The target is the NADH:ubiquinone oxidoreductase intermediate-associated protein 30 domain-containing protein from Cyanobacteriota.

Target sequence: MTTPPPQPAPQIRVIASGAAFNAWSSLNDTIMGGSSRAGCRITDDGLLLEGDVVSEGGGFVSCRSPVFKPPLDLTAYRGLRLSLDGQGRSFKFAVACRDGVLGLTELIPGGLRWVSTVPTQPNGLTVVEIPFAQLKPVVRASPIKLPLRFDSSCITRLQLLHSRFGDDGEANPGYRSGSIQLLIRSIEAF

Starting binder sequence: MSKEEREKLKKELKEFLKKQEEKIQKAIETGDLEALMQMIWSTEDPEYLKKRFEEYRRKKRRRR

A model of the two together, with the target as the first chain:
Amino acid sequence: MTTPPPQPAPQIRVIASGAAFNAWSSLNDTIMGGSSRAGCRITDDGLLLEGDVVSEGGGFVSCRSPVFKPPLDLTAYRGLRLSLDGQGRSFKFAVACRDGVLGLTELIPGGLRWVSTVPTQPNGLTVVEIPFAQLKPVVRASPIKLPLRFDSSCITRLQLLHSRFGDDGEANPGYRSGSIQLLIRSIEAF
Amino acid sequence: MSKEEREKLKKELKEFLKKQEEKIQKAIETGDLEALMQMIWSTEDPEYLKKRFEEYRRKKRRRR
Repeated sequence: MTTPPPQPAPQIRVIASGAAFNAWSSLNDTIMGGSSRAGCRITDDGLLLEGDVVSEGGGFVSCRSPVFKPPLDLTAYRGLRLSLDGQGRSFKFAVACRDGVLGLTELIPGGLRWVSTVPTQPNGLTVVEIPFAQLKPVVRASPIKLPLRFDSSCITRLQLLHSRFGDDGEANPGYRSGSIQLLIRSIEAF
Repeated sequence: MSKEEREKLKKELKEFLKKQEEKIQKAIETGDLEALMQMIWSTEDPEYLKKRFEEYRRKKRRRR
């Protein structure tokens, strides 16, 4: 007696939506002495990161998922779709995964992140699709040009951040200090 | 990937990290908090950099 073959994965998988952003938390520039104050709260419409971005001594706020245990396995999908209201600010979307190169990225103190830039329209929701293939590996603001492999079978954390800093010492032209509201309505695999 | 390809990639990654270490150490020694802040937002575990900076400052105070 044999089991039937597995069904194909759904074309869309909801990762987080509406009130289901449990255990997401903020990480702000206060970790190194900055003065930005933003917190995460769950609303019926999604996760709201709100507060103030202060450039002096820092200039970043963020929200991030807990570490997924077990890691997310999204090998049936091509990427992540975000629906968010960022009020014209540009954000970085960062994805962490376990090593797709047989433990090599575990050698990186502080870790490796796979990033994409997310501009947002000034009014209303922005819907953006981020293929895993477009994510760029970054360590300490430096893109890595080695043939590292993003491992969509072992995604461990998601993060959205707003920072005055870009890569390699560049400024973020989509940065705006002051009052901030980022509503993340949903994150879906596509 | 072959064992040889993996060892080559490991060596190249270590060389990259050595250059990054030089940047971190310089920022810590000069107290360049802005440079450290730039590194933190792109680091999965930002407590790593914070702890290194605090430990260096503690050692420097003991010598003075």

Every structure and outcome here is a model's prediction, untested by experiment.

Q: The first round applies F16L+K50I to the starting binder, our working design. Phe16, in helix 1, rests on the target's Val139, Ser142 and Ile144, while Lys50, in helix 3, touches its Ile31. Is the variant predicted to be a weaker binder?

A: Not weaker, just about equivalent, so we keep the original. Leu16 makes no lasting contact and Ile50 only grazes the target. The binder's Gln20 gains a hydrogen bond to the target's Arg140, which may compensate.

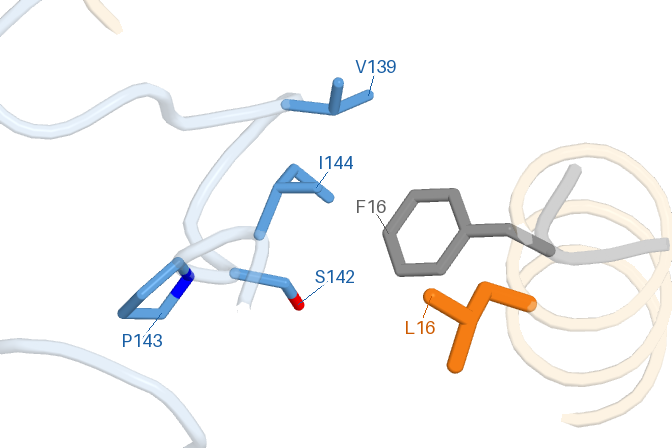
F16L beside the target's Val139, Ser142, Pro143 and Ile144, with the old side chain gray, the new one orange and target residues blue. In every panel, a dashed line is a polar contact in that particular model; the text follows the consensus of the predictions, so the two can differ.

Q: Glu4, early in helix 1, has no regular contact with the target. Is predicted binding diminished in the E4L variant?

A: No, it is essentially undiminished, and the working design stands. Leu4 also stays clear of the target, so its hydrophobic side chain presumably has nothing to bury itself against.

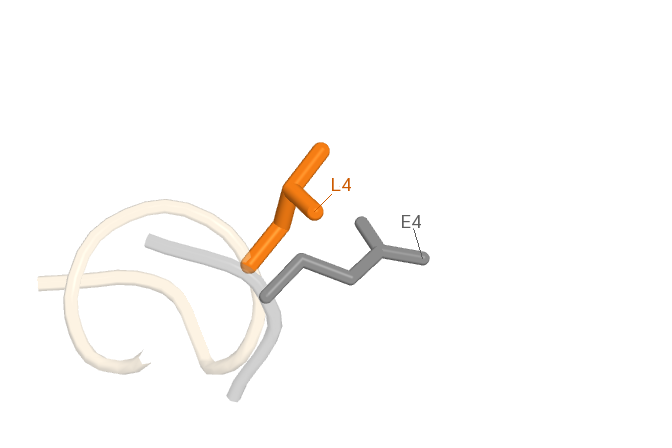
E4L, with no target residue near enough to draw.

Q: Glu34, in helix 2, forms a salt bridge with the target's Arg164 and leans on its Phe165. Does E34K improve complementarity at the interface?

A: No, predicted binding is about unchanged, and Glu34 stays. Lysine loses the bridge but still meets Phe165, and the binder's Glu44 gains a bridge to the target's Arg113. The original pairing seems dispensable.

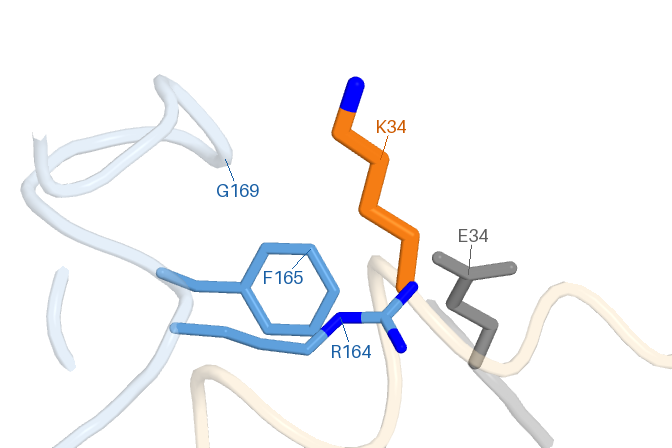
E34K near the target's Arg164, Phe165 and Gly169.

Q: Met1, at the binder's tip, just brushes the target's Val101. How does M1W fare against the working design?

A: It fares about equally in the model and is not kept. The large ring reaches the target's Pro147 and Arg149, but the binder's Arg6 loses its hydrogen bond to the backbone of the target's Leu102. Gain and loss may cancel.

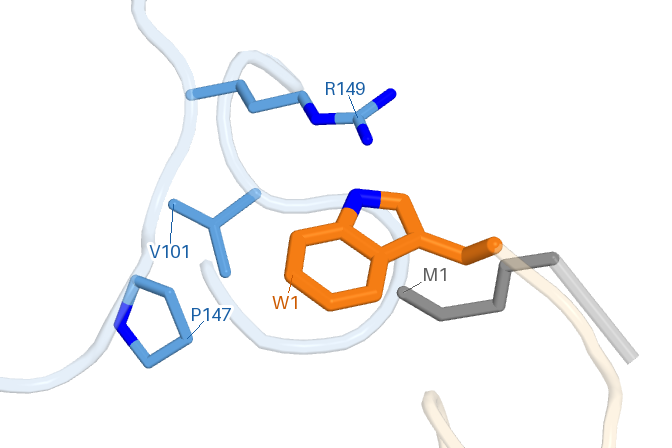
M1W with the target's Val101, Pro147 and Arg149.

Q: Leu36, in helix 2, lies against the target's Met32. Is predicted binding better after L36I, or not?

A: Not better; about the same, so leucine remains. Isoleucine branches closer to the backbone and makes only glancing contact with Met32, suggesting that a snug fit is not essential here.

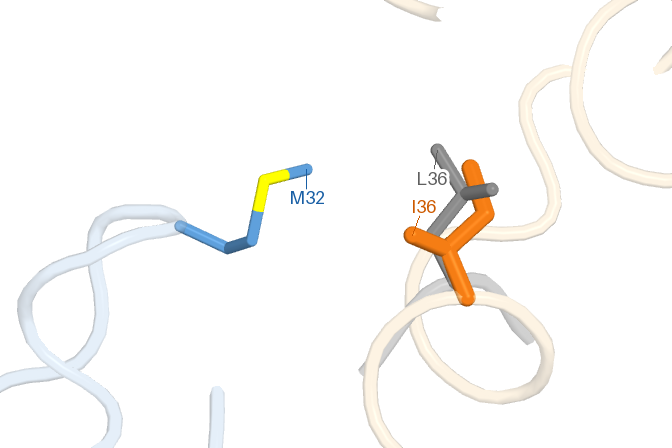
L36I next to the target's Met32.

Q: Leu13, in helix 1, nestles among the target's Leu104, Ile108 and Leu146. Would L13N be expected to make a weaker binder?

A: Yes, a much weaker one, and we discard it. The model cannot place this variant reliably, so there are no new contacts to read. A short polar amide is probably a poor match for leucine and isoleucine neighbors, which offer no side-chain hydrogen bonds.

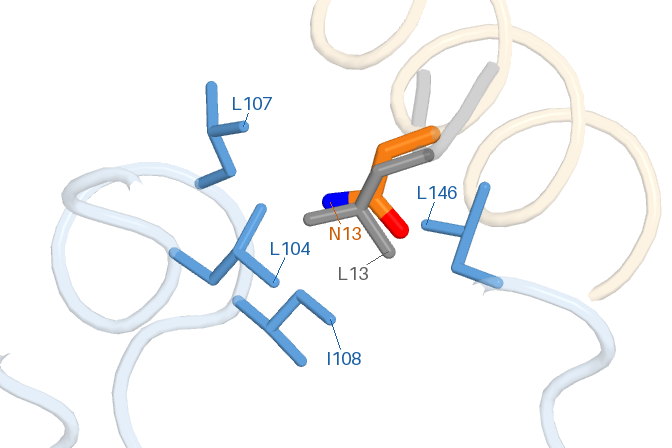
L13N with the target's Leu104, Leu107, Ile108 and Leu146.

Q: Back in helix 3, Lys50 touches the target's Ile31. Is predicted binding diminished by K50F?

A: No, it is about level, and the working design is unchanged. The ring settles on the target's Met32 instead. Neither hydrophobic replacement has brought an advantage, so this position appears tolerant.

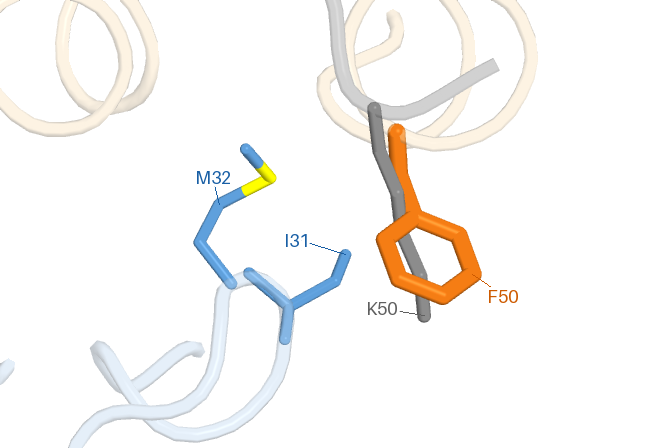
K50F beside the target's Ile31 and Met32.

Q: Lys14, in helix 1, makes only faint contact with the target's Leu107. Does K14G improve the fit?

A: No, modelled binding hardly moves, and we retain lysine. Gly14 makes no regular contact, and the binder's Lys10 slips off Leu107. Although glycine tends to loosen helices, this side chain apparently contributes little to the interface.

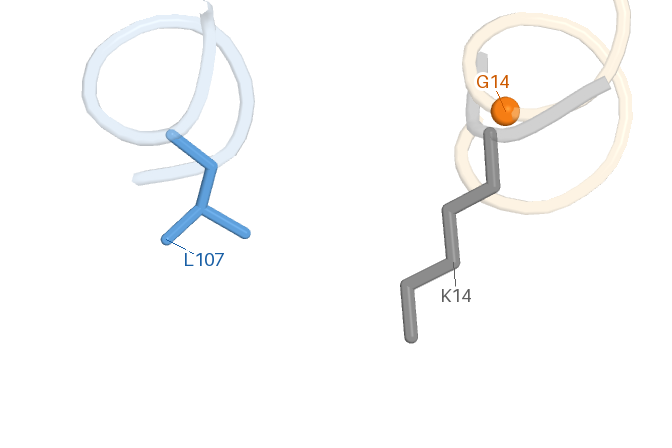
K14G near the target's Leu107.

Q: Consider Leu13 again, among the target's Leu104, Ile108 and Leu146. How does L13K compare with the working design?

A: It fares far worse in the prediction and is dropped. Once more, no trustworthy bound arrangement emerges. Lysine has a long hydrocarbon stem, but burying its charged tip in this oily patch is likely to be costly.

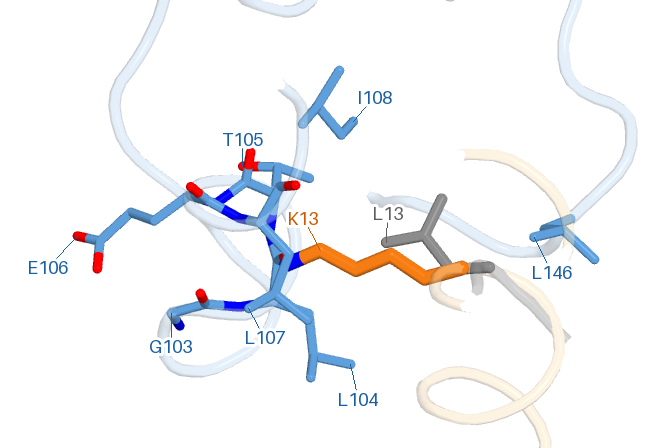
L13K laid onto the earlier design's pose, with the target's Leu104, Leu107, Ile108 and Leu146 among the residues drawn.

Q: Thr43, in the loop between helices 2 and 3, touches the target's Gly110. Is predicted binding better after T43I, or not?

A: Better, yes, and this becomes the working design. Ile43 sits against Gln159 and Leu161 on one of the target's strands. Isoleucine keeps threonine's branching but trades the hydroxyl for more hydrocarbon, which plausibly suits that surface. The binder's Gln20 also gains hydrogen bonds to the target's Arg140 and Val139 backbone.

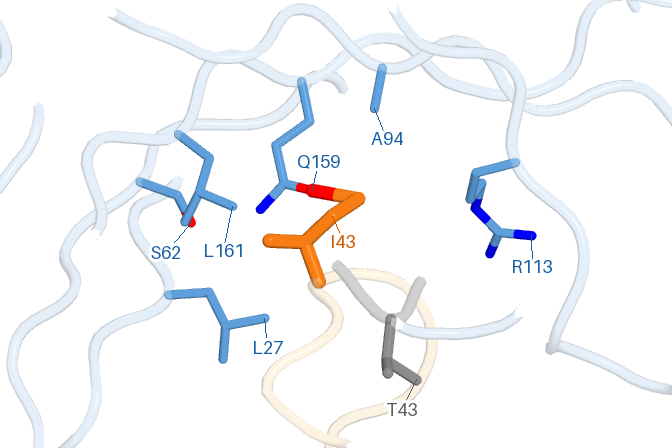
T43I, with the old binder laid onto the new pose, near the target's Ala94, Arg113, Gln159 and Leu161.

Q: Ser42, in the same loop, now rests on the target's Arg140, and Phe53, in helix 3, on its Met32 and Gly33. Does S42G+F53Y make a weaker binder in the model?

A: Not weaker; stronger, in fact, and both mutations carry forward. Gly42 only skims the target's Gly111, Arg113, Arg140 and Ala141, while Tyr53 holds no consistent contact in this round, so the contacts do not explain the gain. Glycine might let the loop bend more comfortably, but neither mutation can be credited alone.

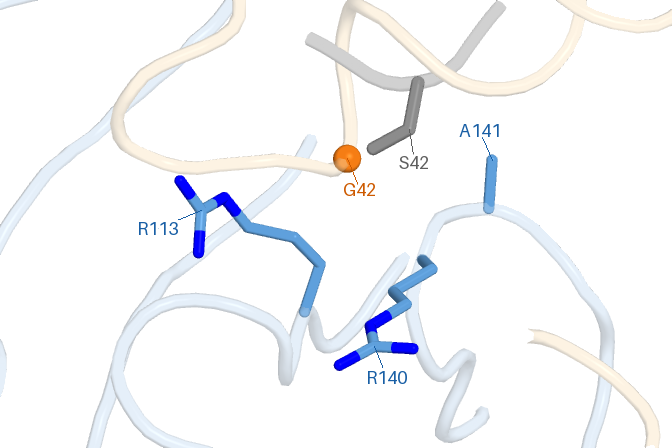
S42G with the target's Arg113, Arg140 and Ala141.

Q: Gln38, in helix 2, lies against the target's Phe165 and Gly169. Is predicted binding diminished in the Q38R variant?

A: No; it is enhanced, and Arg38 joins the working design. It keeps those neighbors and hydrogen-bonds to the backbone of Gly169 through both its side chain and its own backbone. Arginine is a long, capable hydrogen-bond donor, though these bonds need not be the cause of the gain.

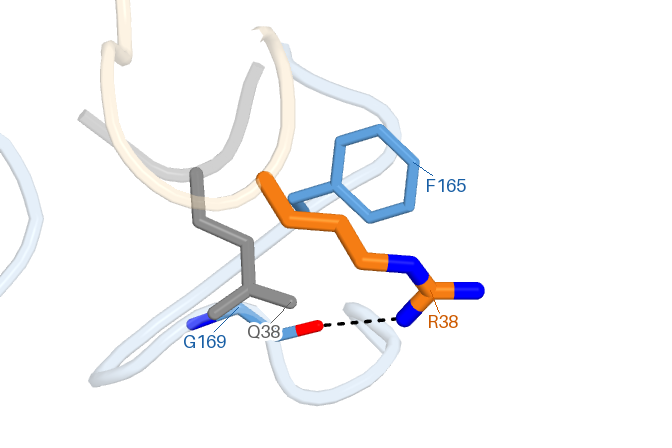
Q38R, with the old binder laid onto the new pose, beside the target's Phe165 and Gly169.

Q: Glu12, in helix 1, touches the target's Leu146, and Arg38 engages its Phe165 and Gly169. Does E12K+R38S improve complementarity?

A: No, computed binding is roughly unchanged, and neither mutation is adopted. Lys12 still meets Leu146, while Ser38 keeps Phe165 but lets go of Gly169. Either those hydrogen bonds are not essential, or Lys12 and small shifts elsewhere make up for them.

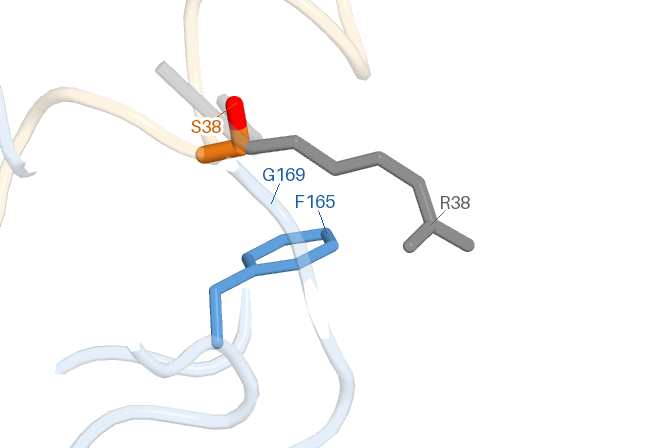
R38S near the target's Phe165 and Gly169.

Q: Lys10, in helix 1, stretches across the target's Leu104 and Leu107. How does K10L fare against the working design?

A: It fares worse in the model, so lysine stays. Leu10 loses Leu107 and scarcely reaches Leu104. Farther away, the binder's Trp41 loses its hydrogen bond to the backbone of the target's Gly166. Lysine's long stem may fit here better than a shorter, branched chain, even with hydrophobic neighbors.

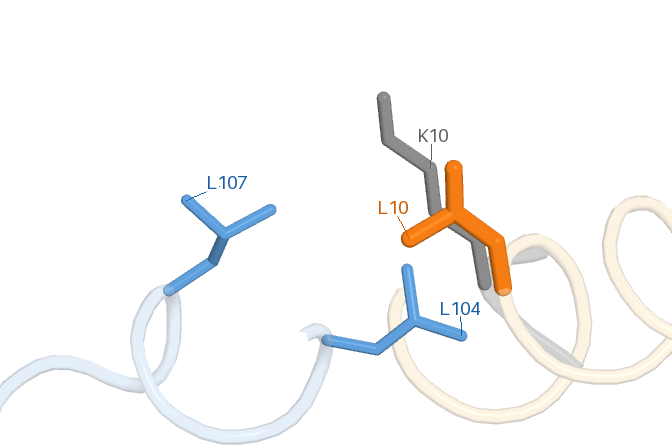
K10L with the target's Leu104 and Leu107.

Q: In the working design, Leu13 presses on the target's Ile108 and Leu146. Is predicted binding better after L13M, or not?

A: Not better. It is worse, though less drastically than with asparagine or lysine, and we keep leucine. Met13 holds both neighbors and extends to the target's Leu107, Ile144 and Leu148, so wider contact is no guarantee. The site seems to want leucine's compact shape as well as its hydrophobicity.

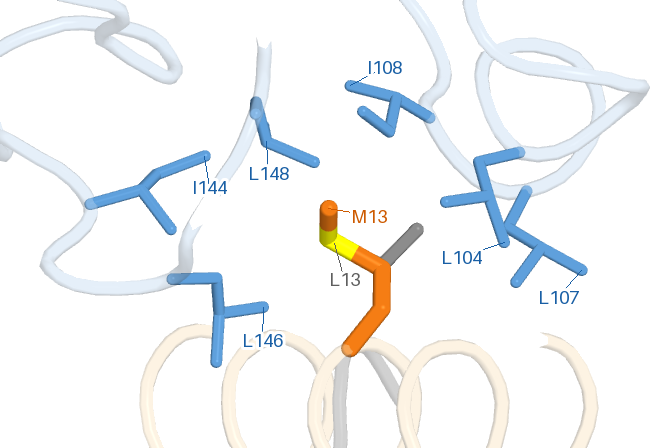
L13M among the target's Leu104, Leu107, Ile108, Ile144, Leu146 and Leu148.

Q: Asp45, just before helix 3, makes a backbone-to-backbone hydrogen bond with the target's Gly110 and a salt bridge with its Arg113. Is D45L expected to give a weaker binder?

A: Yes, a far weaker one, and it is rejected. Leu45 loses both interactions and lies on the target's Met32 instead, while the binder's Trp41 loses its bond to the target's Gly166. Aspartate probably positions the loop, and it may also cap the start of helix 3, which leucine's side chain cannot do.

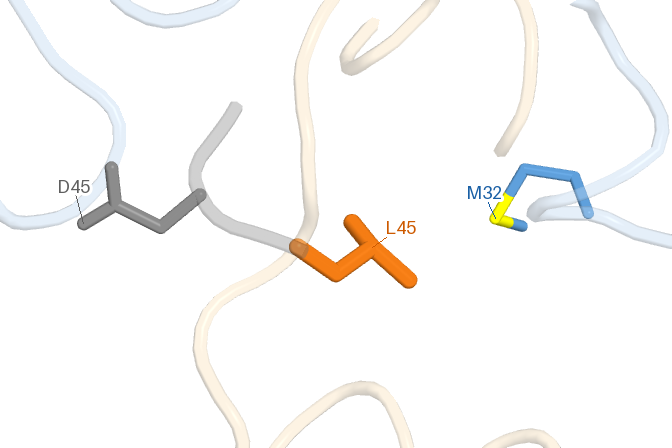
D45L, with the old binder laid onto the new pose, next to the target's Met32.

Q: Glu12 touches the target's Leu146 from helix 1, and Leu36 its Met32 from helix 2. Is predicted binding diminished in the E12S+L36S variant?

A: Yes, diminished, and the working design holds. Ser12 still reaches Leu146, but Ser36 loses touch with the target. Since isoleucine was tolerated at 36 with little contact, the cost may lie in losing hydrophobic bulk, or in serine's poor support for helices. Neither mutation is tested alone.

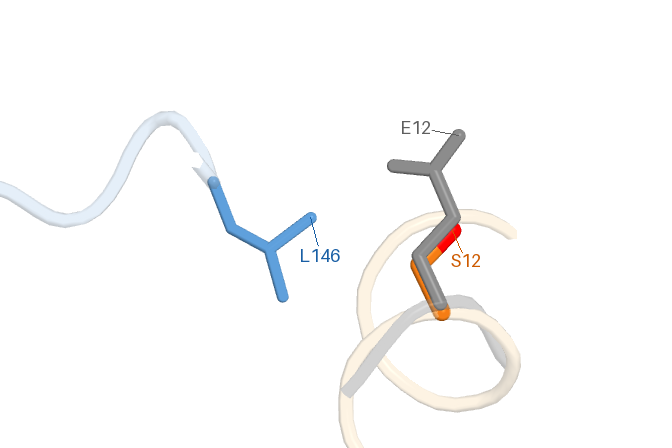
E12S beside the target's Leu146.

Q: In helix 1, Arg6 lightly brushes the target's Val101 and Leu102, and Leu17 rests on its Ile108. Does R6L+L17V improve complementarity?

A: No, predicted binding worsens, and both mutations are left behind. Leu6 grazes Val101 and Val17 still meets Ile108, but the binder's Lys10 loses the target's Leu107, and its Trp41 loses the target's Lys92 and Ala141. Valine's shorter reach and weaker taste for helices could contribute, though the two mutations cannot be separated.

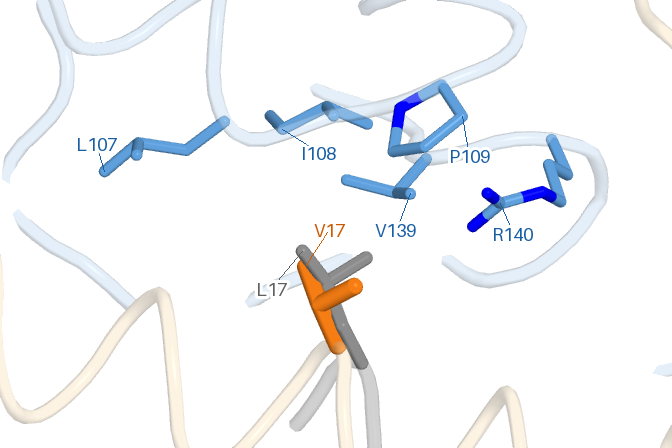
L17V with the target's Leu107, Ile108, Pro109, Val139 and Arg140.

The best design overall carries Q38R+S42G+T43I+F53Y and is predicted to bind far better than the starting binder, with a confidently modelled interface.

Final binder sequence: MSKEEREKLKKELKEFLKKQEEKIQKAIETGDLEALMRMIWGIEDPEYLKKRYEEYRRKKRRRR

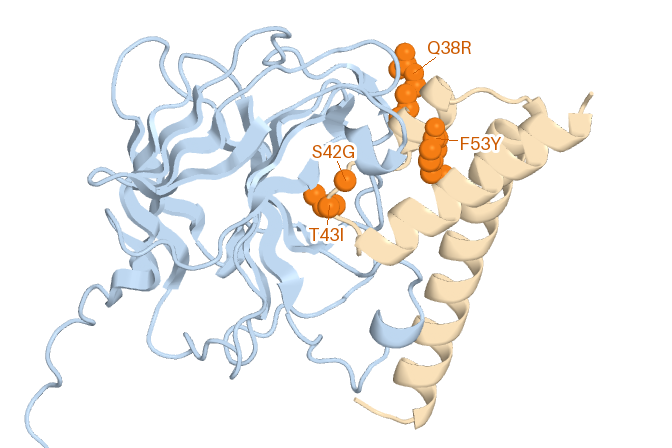
The whole final complex, with the target pale blue, the binder pale orange and the side chains that differ from the start as orange spheres.

What, then, does this target want? Along helix 1, the predictions favor leucine at 13, facing the target's Ile108 and Leu146, and long-reaching lysine at 10, across its Leu104 and Leu107. The binder's Leu9, Phe16 and Leu17 extend that hydrophobic face.

In the loop, they favor hydrophobic isoleucine at 43, against the target's Ala94, Gln159 and Leu161, and aspartate at 45, paired with its Arg113. Gly42 is supported only together with Tyr53, which rests on the target's Met32 and Gly33 in the final model. In helix 2, arginine is preferred to glutamine at 38, though perhaps not uniquely, and a hydrophobic residue is the safer choice at 36. The binder's Met37 and Trp41 contact the target broadly, but their importance is untested.

The predictions argue most strongly against polar or charged residues at 13 and leucine at 45, and also against methionine at 13 and leucine at 10. They offer little reward for adding hydrophobic bulk at 1, 4 or 50.